# Nanobody mutations against an HxlR-family regulator

The target is a bacterial transcriptional regulator of the HxlR family.

Target sequence: MASPPPCPPSCPVATAARIVEGKWTTLIVRELLGGCKRFSELQRSLPGISAKVLTERLKLLEEYHLLSKRTYACIPPKTEYSLTALGMDLQQVIQAMASFGTAMQQAAAGQRDQA

Starting nanobody, numbered sequentially along the chain: EVQLVESGGGLVQPGGSLRLSCAASGFTFDWVAMSWVRQAPGKGLEWVATINKDGDTTDYVDSVKGRFTISRDNAKKSLYLQMNSLRAEDTAVYYCARGPIVEDNPAYRGQGTLVTVSS

Here is the predicted structure of the unmutated complex.
Amino acid sequence: MASPPPCPPSCPVATAARIVEGKWTTLIVRELLGGCKRFSELQRSLPGISAKVLTERLKLLEEYHLLSKRTYACIPPKTEYSLTALGMDLQQVIQAMASFGTAMQQAAAGQRDQA
Amino acid sequence: EVQLVESGGGLVQPGGSLRLSCAASGFTFDWVAMSWVRQAPGKGLEWVATINKDGDTTDYVDSVKGRFTISRDNAKKSLYLQMNSLRAEDTAVYYCARGPIVEDNPAYRGQGTLVTVSS
């Protein structure tokens, strides 16, 4: 079987990897697949994430046009985060990650039982 | 393949009611928020309503609040829009779409169902 060619600078895999390589970025996308969320709702749904890291990851996702924020004119003002149509395309990536992660968990459980 | 099939449109008099349905396939339906959008003749796409994956959070454009109700049945992979007190300005092709924000891109919505509100 021939080796895959080297990934060029504009490689689609490399482009996607910039998004999925961060621990929290894919988990944030997963939460937003289900609907709009405020900052505090996201933070509560992602135990262990700091406000600083969440802010940085949301800014990254905005810069890549994968989410947008909407500020409601009310008192106090509300800001919600939502995936764009391009951001919703990450659903199939997240589903593939979940399927592979499940397979890894099953393999690890089987190995422990043999110890 | 993502597939969204809308149905339930038709001709109705002002003040009447219709219930739209959207059958979804090709993705894990209960992972994602869903929306209804509409396009009136000669106009751009207008967001109508969104429902979160669990069905417990909804949002509507102001012009339909109190008249339209979005709902979903995750077991049947179906999205619904109950439209009451219909007005002539509700005349449009209605589309369902995956996600809470809907862009003007046909790849992200179904074929639509026509609702005509006329005397």
């Amino acid at each position: 079987m021939a080796s895959p060619p080297p990934c060029p600078p504009s490689c689609p895999v490399a482009t996607a990897a910039r998004i999925v390589e961060g621990k929290w970025t894919t988990l944030i996308v997963r939460e937003l697949l289900g609907g709009c969320k405020r900052f505090s709702e996201l933070q509560r749904s992602l135990p262990g994430i700091s406000a600083k890291v969440l802010t940085e990851r949301l800014k990254l996702l905005e810069e890549y046009h994968l989410l947008s924020k909407r500020t409601y004119a009310c008192i106090p003002p509300k800001t919600e985060y939502s995936l764009t149509a391009l951001g919703m395309d990450l659903q199939q990536v997240i589903q593939a990650m979940a399927s592979f992660g499940t397979a890894m968990q099953q393999a690890a459980a089987g190995q422990r039982d043999q110890a | 393949e993502v597939q969204l099939v809308e149905s339930g449109g038709g001709l109705v008099q002002p003040g009447g009611s219709l219930r739209l349905s959207c059958a979804a396939s090709g993705f894990t339906f209960d992972w994602v928020a869903m929306s209804w959008v509409r396009q009136a003749p000669g106009k751009g796409l207008e967001w109508v309503a969104t429902i979160n994956k669990d069905g417990d959070t909804t949002d509507y454009v102001d012009s339909v609040k109190g008249r339209f109700t979005i709902s979903r049945d995750n077991a049947k992979k179906s999205l619904y829009l109950q439209m009451n007190s219909l007005r002539a300005e509700d005349t449009a092709v209605y589309y369902c779409a995956r996600g809470p924000i809907v862009e003007d891109n046909p790849a992200y919505r179904g074929q639509g169902t026509l609702v005509t509100v006329s005397s």

All structures and mutation effects described here come from computational predictions, not from measurements.

## Step 1: Trp31Asn/Pro100Tyr

The binder's Trp31, in CDR1, rests against target Ile94 and Gln95 and shares a backbone hydrogen bond with target Gly34. Its Pro100, in CDR3, touches target Cys36. What does Trp31Asn/Pro100Tyr do?

Predicted affinity falls sharply, so the starting sequence remains the working design. The variant cannot be placed reliably on the target, and the effects of the two mutations cannot be separated.

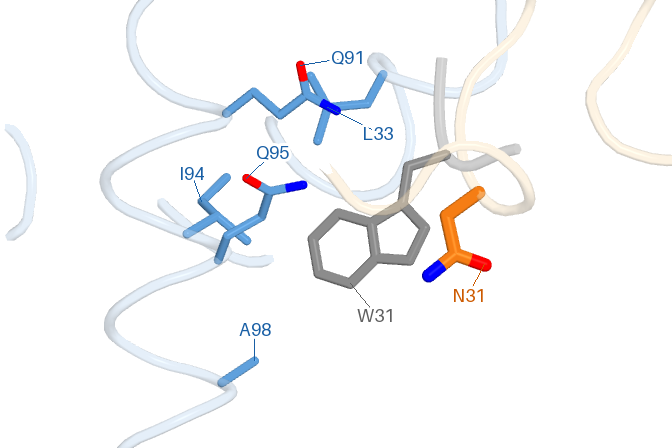
Trp31Asn near target Ile94 and Gln95, with the old side chain gray, the new one orange and target residues blue. These views use one predicted model apiece and draw its polar contacts as dashes; some don't hold up in repeat predictions, and the text doesn't count them.

## Step 2: Trp31Thr

Trp31Thr changes only the tryptophan lying against target Ile94 and Gln95. How does a small polar side chain compare?

It makes a far poorer predicted binder, again with no dependable pose, and Trp31 stays. The broad indole ring probably covers this patch of helix in a way that threonine cannot.

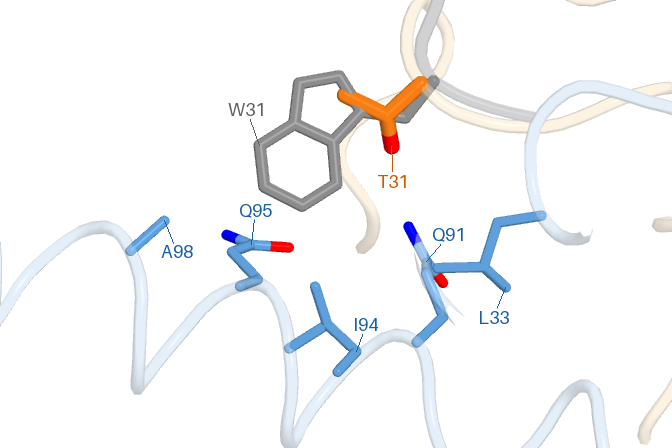
Trp31Thr beside target Leu33, Ile94 and Gln95.

## Step 3: Lys53Asn

In CDR2, Lys53 lies against target Gly34, and their backbones share a hydrogen bond. What follows from Lys53Asn?

Predicted affinity is essentially unchanged, and the working design keeps lysine. Asparagine makes the same contacts, which suggests that the backbone matters more here than the charge.

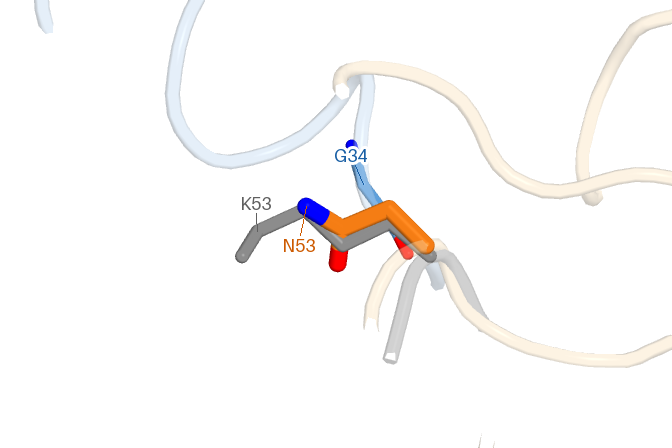
Lys53Asn next to target Gly34.

## Step 4: Asn52Asp/Ala107Arg

Asn52 in CDR2 only grazes target Gly34, and Ala107 in CDR3 makes no consistent contact. How does Asn52Asp/Ala107Arg fare?

The variant is a better predicted binder and becomes the working design. Asp52 remains peripheral, while Arg107 lies along target Ala85, Leu86 and Asp89, forming a salt bridge with the aspartate. Binder Asp104 gains a hydrogen bond to the target's Ala85 backbone, although binder Ile101, Glu103 and Tyr108 lose contacts. The new charge pair is a plausible cause, but neither mutation is tested alone.

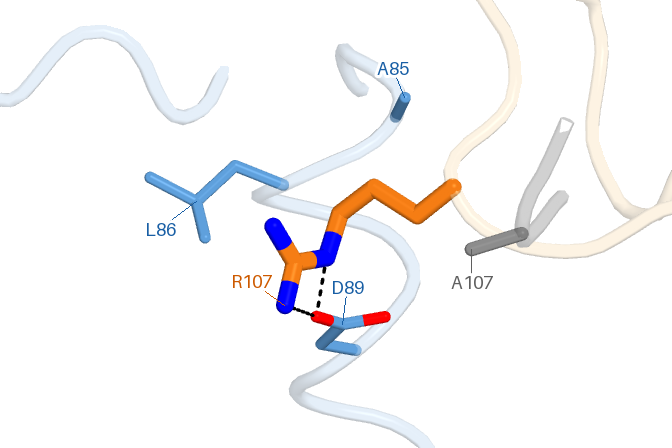
Ala107Arg with target Ala85, Leu86 and Asp89.

## Step 5: Pro100Trp

The binder's Pro100 sits against Cys36 in a target loop. What happens when Pro100Trp puts a much larger ring there?

Predicted affinity holds about level, so proline stays. Tryptophan still touches target Cys36. Elsewhere in CDR3, Ile101 and Tyr108 gain contacts while Asp104 and Arg107 give some up, and these changes may cancel.

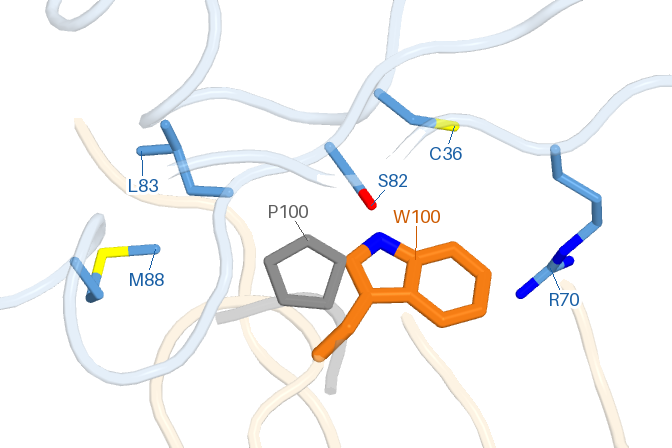
Pro100Trp among target Cys36, Arg70 and Ser82.

## Step 6: Asp104Arg/Arg107Pro

In CDR3, Asp104 hydrogen-bonds to the backbone of target Ala85, and Arg107 pairs with target Asp89. What comes of Asp104Arg/Arg107Pro, which moves the arginine along the loop?

This is a poorer predicted binder and is set aside. Arg104 finds no lasting partner, Pro107 touches only target Ala85, and binder Thr28 loses its backbone hydrogen bond to target Gln95. Positive charge seems useful only where it reaches a partner, though either mutation could be responsible.

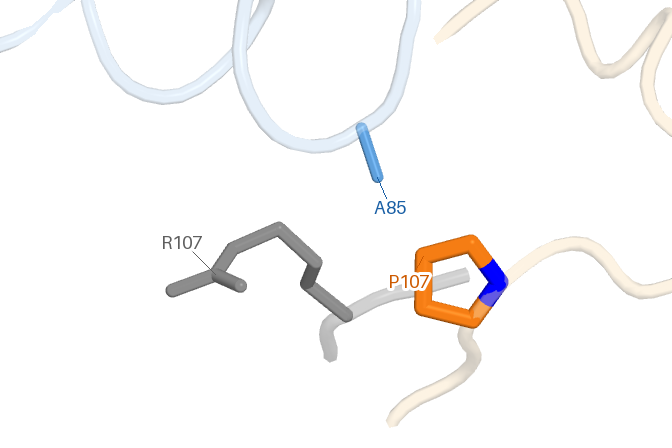
Arg107Pro near target Ala85, with the old binder superimposed on the new pose.

## Step 7: Pro100Phe

Pro100Phe offers a different aromatic ring in place of the proline that touches target Cys36. How does predicted affinity respond?

It hardly moves, and the mutation is not kept. Phenylalanine reaches both Cys36 and Ser82 on the target, but gains elsewhere come with losses at binder Val32 and Asp104. As with tryptophan, extra bulk appears to redistribute contacts without a net benefit.

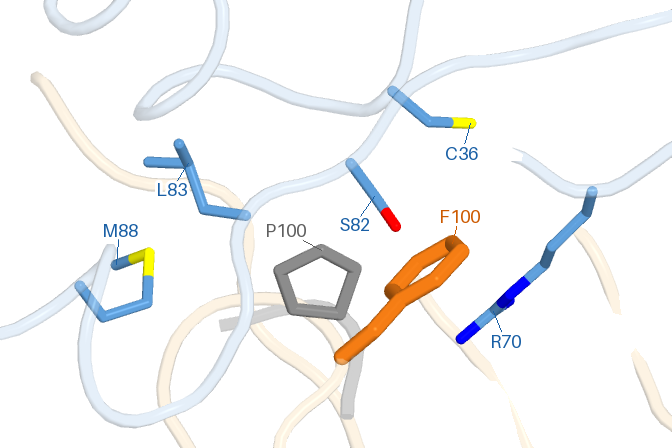
Pro100Phe with target Cys36, Ser82 and Met88.

## Step 8: Trp31Pro

Binder Trp31 meets target Gly34 through its backbone and also covers target Ile94 and Gln95. What is the effect of Trp31Pro?

Predicted affinity falls, and tryptophan is retained. Proline preserves the backbone bond to target Gly34 but loses the packing against the helix, and binder Thr28 and Asp104 also lose hydrogen bonds. The backbone contact alone is apparently not enough at this position.

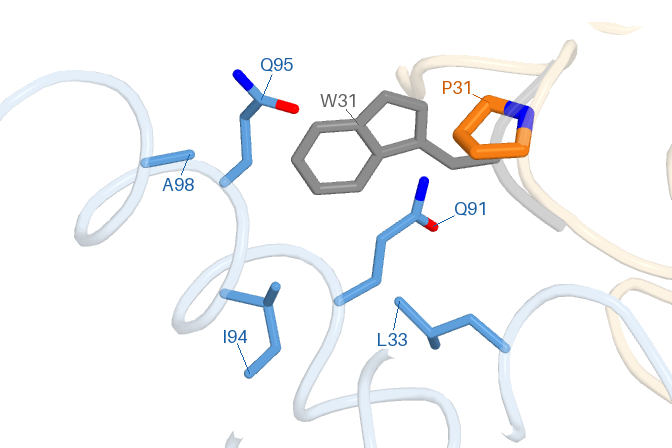
Trp31Pro beside target Gln91, Ile94 and Gln95.

## Step 9: Thr57Arg

Thr57 in CDR2 has no regular partner on the target. What does the longer, positively charged side chain of Thr57Arg bring?

Predicted affinity rises, and Arg57 joins the working design. It forms a salt bridge with Glu80 on a target strand that threonine did not reach. Target Lys78 is also close, but the attraction presumably outweighs repulsion from this like charge.

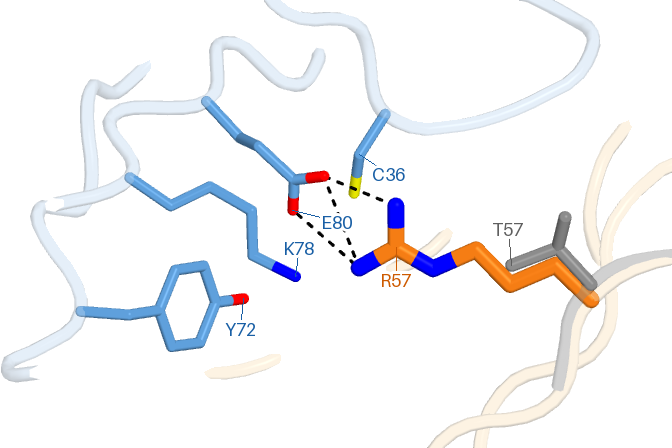
Thr57Arg with target Tyr72, Lys78 and Glu80.

## Step 10: Gly99Trp/Asp104Trp

In CDR3, Gly99 just brushes target Met88, while Asp104 bonds to the backbone of target Ala85. What results from Gly99Trp/Asp104Trp?

The result is a much poorer predicted binder, which is dropped. With no reliable pose, there are no contacts to explain it. Crowding at position 99 and loss of the aspartate's hydrogen bond are both possible.

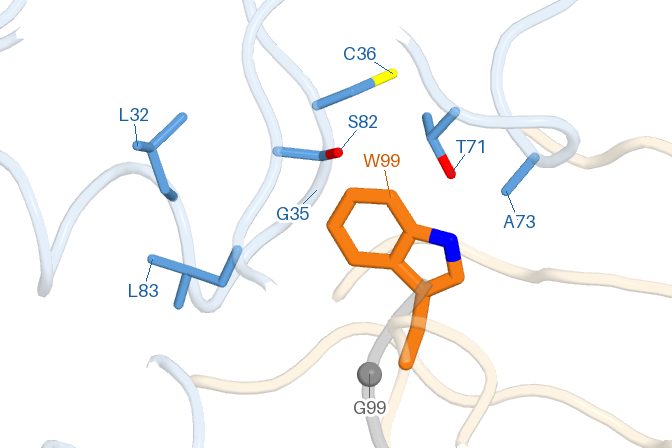
Gly99Trp shown with target Leu32, Gly35, Cys36 and Ser82.

## Step 11: Gly99Asp

Gly99Asp alone gives the glycine near target Met88 a short, acidic side chain. Where does that leave predicted affinity?

It falls steeply, no trustworthy pose emerges, and glycine stays. The loop may need glycine's small size or its unusual backbone freedom, and a charge beside nonpolar methionine could add to the cost.

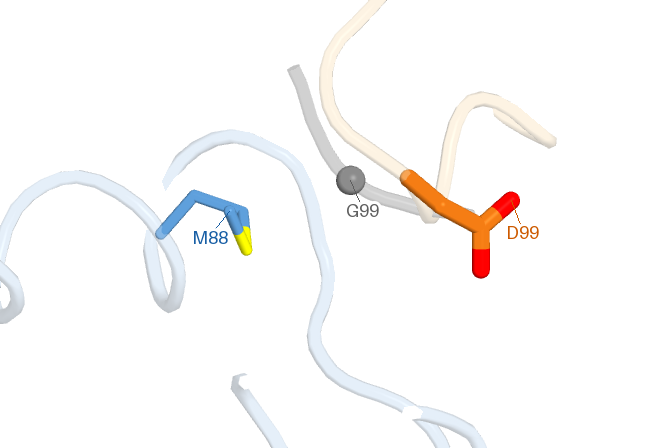
Gly99Asp next to target Met88.

## Step 12: Thr28Tyr/Ala33Asn

In CDR1, Thr28 hydrogen-bonds to target Gln91 and Gln95, and Ala33 pairs backbone to backbone with target Leu33. How does Thr28Tyr/Ala33Asn compare with the working design?

It is a far poorer predicted binder and is discarded. Its placement on the target is uncertain. Both mutations enlarge residues at close polar contacts, so either might disturb the fit of CDR1.

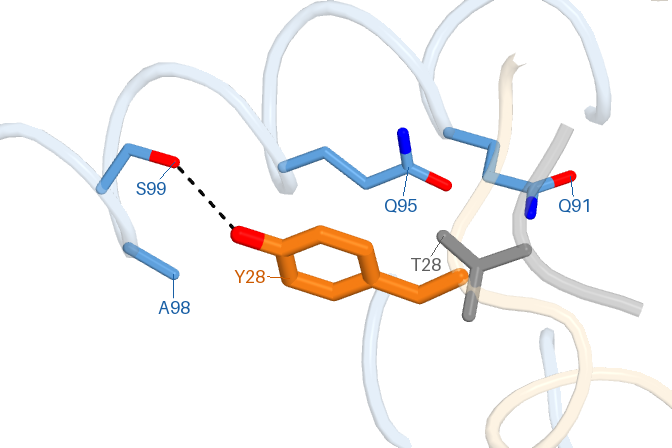
Thr28Tyr near target Gln91, Gln95 and Ser99.

## Step 13: Thr28Asn/Val32Leu

Binder Thr28 bonds to target Gln91 and Gln95, while Val32, also in CDR1, nestles among target Leu33, Met88 and Gln91. What does the chemically conservative Thr28Asn/Val32Leu do?

Predicted affinity falls, so neither mutation is kept. Asn28 bonds only to target Gln95, and Leu32 no longer touches target Leu33. Binder Phe27 and Arg98 lose contacts too, although Tyr108 gains hydrogen bonds. This region seems sensitive to small changes in shape.

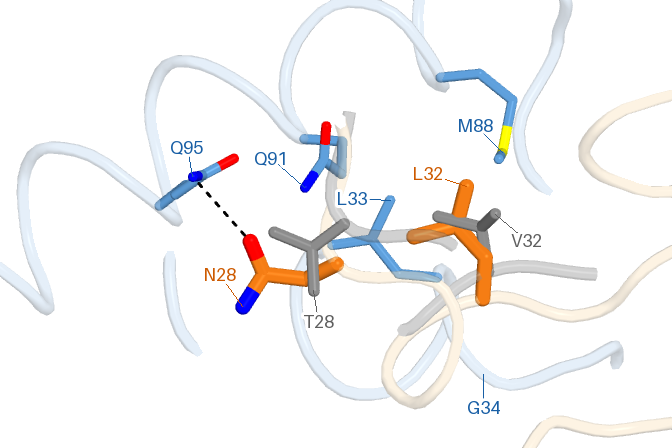
Thr28Asn/Val32Leu with target Leu33, Met88, Gln91 and Gln95.

## Step 14: Arg107Glu

Binder Arg107 runs along target Ala85 and Leu86 and forms a salt bridge with target Asp89. What happens when Arg107Glu reverses its charge?

There is a large fall in predicted affinity, and arginine stays. Glutamate holds no stable contact, probably because target Asp89 repels it. This single mutation supports the idea that the charge pair contributes in step 4.

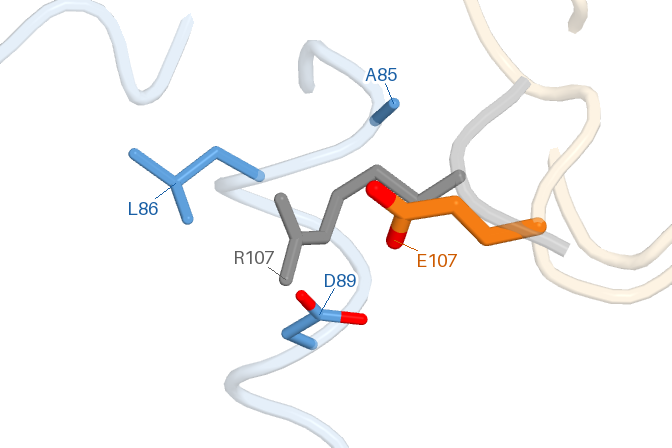
Arg107Glu beside target Ala85, Leu86 and Asp89.

## Step 15: Thr28Tyr/Gly99Val

The binder's Thr28 engages target Gln91 and Gln95, and its Gly99 lightly touches target Met88. How does Thr28Tyr/Gly99Val turn out?

The pair gives a much poorer predicted binder and is left behind. Tyr28 hydrogen-bonds to target Gln95 and Ser99 but not Gln91, and Val99 adds no real packing. Binder Val32 and Arg98 both lose contacts with target Met88, suggesting that one or both larger side chains unsettle the interface.

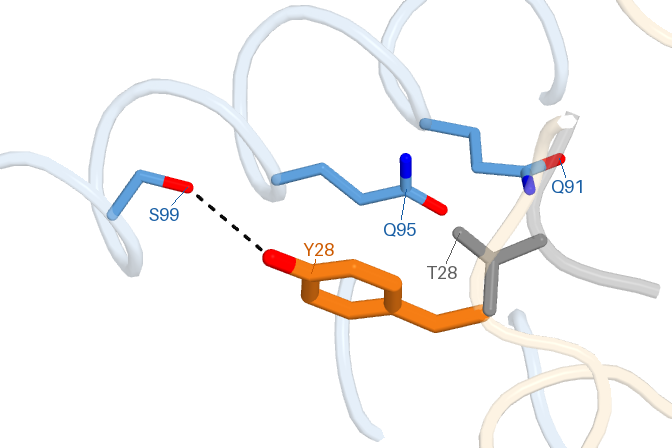
Thr28Tyr with target Gln91, Gln95 and Ser99.

## Step 16: Val32Leu/Ala33Val

Binder Val32 touches target Leu33, Met88 and Gln91, and binder Ala33 bonds to the backbone of that same leucine. What comes of adding nonpolar bulk with Val32Leu/Ala33Val?

Predicted affinity falls, leaving the working design as it is. Val33 keeps the backbone bond and adds contacts with target Gly34, Gly35 and Met88, but Leu32 loses the methionine. Binder Phe27, Thr28 and Arg98 also give up contacts, so the new packing seems to come at its neighbors' expense.

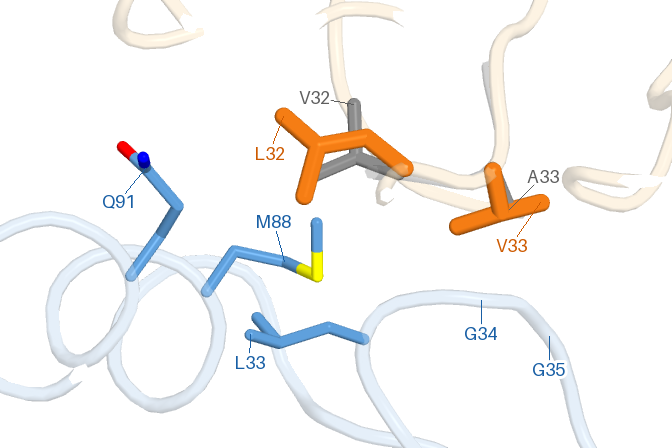
Val32Leu/Ala33Val among target Leu33, Gly34, Gly35, Met88 and Gln91.

## Step 17: Trp31Met/Arg98Tyr

Binder Trp31 covers target Ile94 and Gln95. Arg98, in CDR3, forms a salt bridge with target Asp89 and hydrogen-bonds to target Gln91 and the Met88 backbone. What does Trp31Met/Arg98Tyr yield?

It yields a far poorer predicted binder, which is not adopted. The pose shifts, with Met31 against target Leu33 and Ile94 and bonded to the Gly34 backbone. Tyr98 merely rests on target Met88. Losing arginine's polar network is probably costly, but so may be losing the tryptophan.

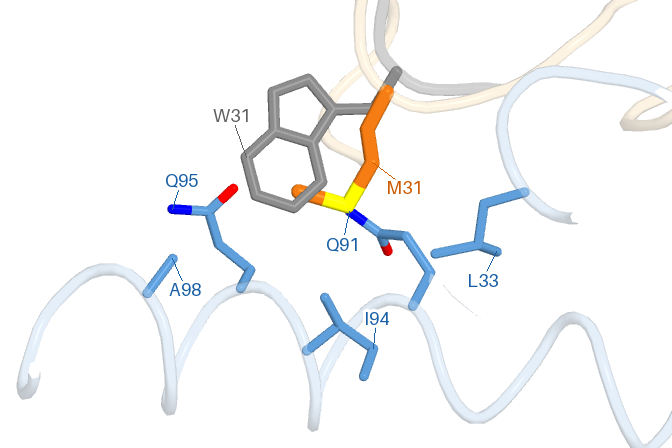
Trp31Met near target Leu33, Ile94 and Gln95.

## Step 18: Pro100Val/Asn105Trp

In the working design's CDR3, Pro100 touches target Cys36 and Ser82, while Asn105 skims target Ala85. What is the effect of Pro100Val/Asn105Trp?

Predicted affinity rises, and both mutations are carried forward. Val100 sits against target Gly35 and Ser82, and Trp105 remains at the fringe of target Ala85. These contacts do not clearly explain the gain, and neither mutation can be credited alone.

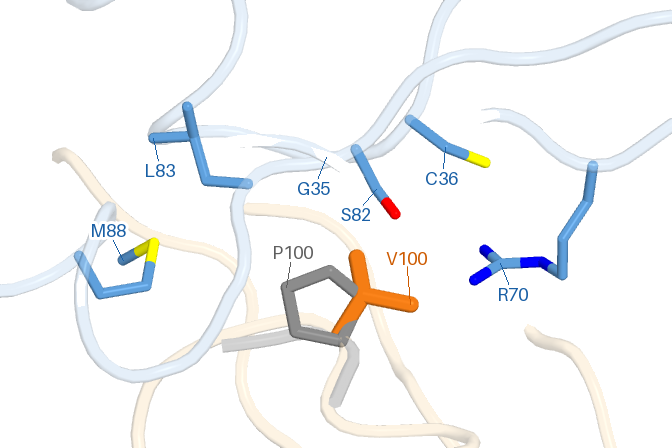
Pro100Val with target Gly35, Cys36 and Ser82.

## Step 19: Lys53Ser/Gly99Val

Binder Lys53 shares a backbone bond with target Gly34, and binder Gly99 grazes target Met88. How does Lys53Ser/Gly99Val fare?

Predicted affinity falls a long way, and the working design stands. Ser53 preserves lysine's contacts, while Val99 only brushes target Ala85. Binder Arg98 loses its hold on target Met88, and binder Thr28 its bond to target Gln91. The other results at position 99 make valine the likelier cause, though it is not isolated here.

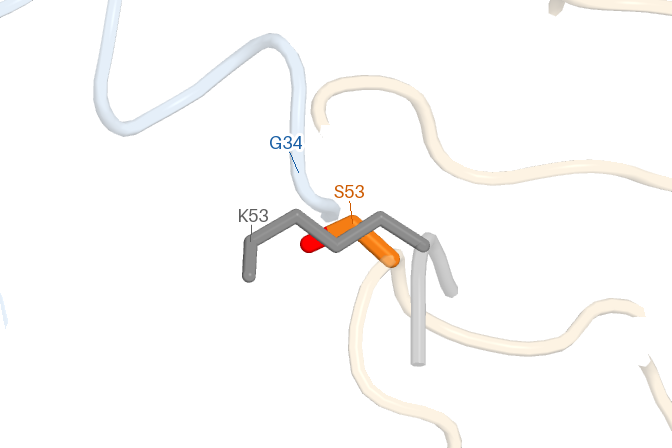
Lys53Ser next to target Gly34.

## The resulting design

The best design comes from step 18 and carries Asn52Asp/Thr57Arg/Pro100Val/Asn105Trp/Ala107Arg. It is a far better predicted binder than the start, and its interface is modelled with moderate confidence.

Final sequence: EVQLVESGGGLVQPGGSLRLSCAASGFTFDWVAMSWVRQAPGKGLEWVATIDKDGDRTDYVDSVKGRFTISRDNAKKSLYLQMNSLRAEDTAVYYCARGVIVEDWPRYRGQGTLVTVSS

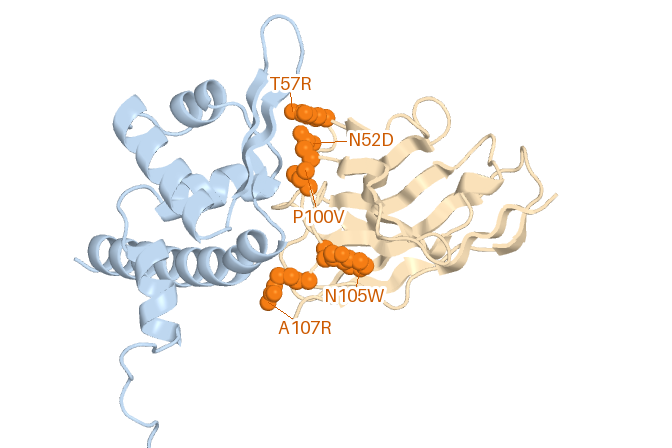
The whole final complex, with the target pale blue, the binder pale orange and side chains that differ from the start as orange spheres.

## What this target wants from a binder

The predictions favor a close-fitting CDR1. Thr28 hydrogen-bonds to target Gln91 and Gln95, the large ring of Trp31 covers target Ile94 and Gln95, compact Val32 meets target Met88, and small Ala33 pairs with the backbone of target Leu33.

They also favor arginines facing the target's acidic residues: binder Arg98 and Arg107 at target Asp89, and binder Arg57 at target Glu80. Binder position 53 bonds through its backbone and accepts asparagine. Position 100 tolerates aromatic rings without gain, and does best as valine accompanied by Trp105.

The predictions argue against shrinking binder Trp31, placing a negative charge at position 107 or replacing Gly99. On the less direct evidence of paired mutations, they also disfavor removing Arg98 or adding bulk at binder positions 28, 32 and 33, where new contacts can come with the loss of established ones.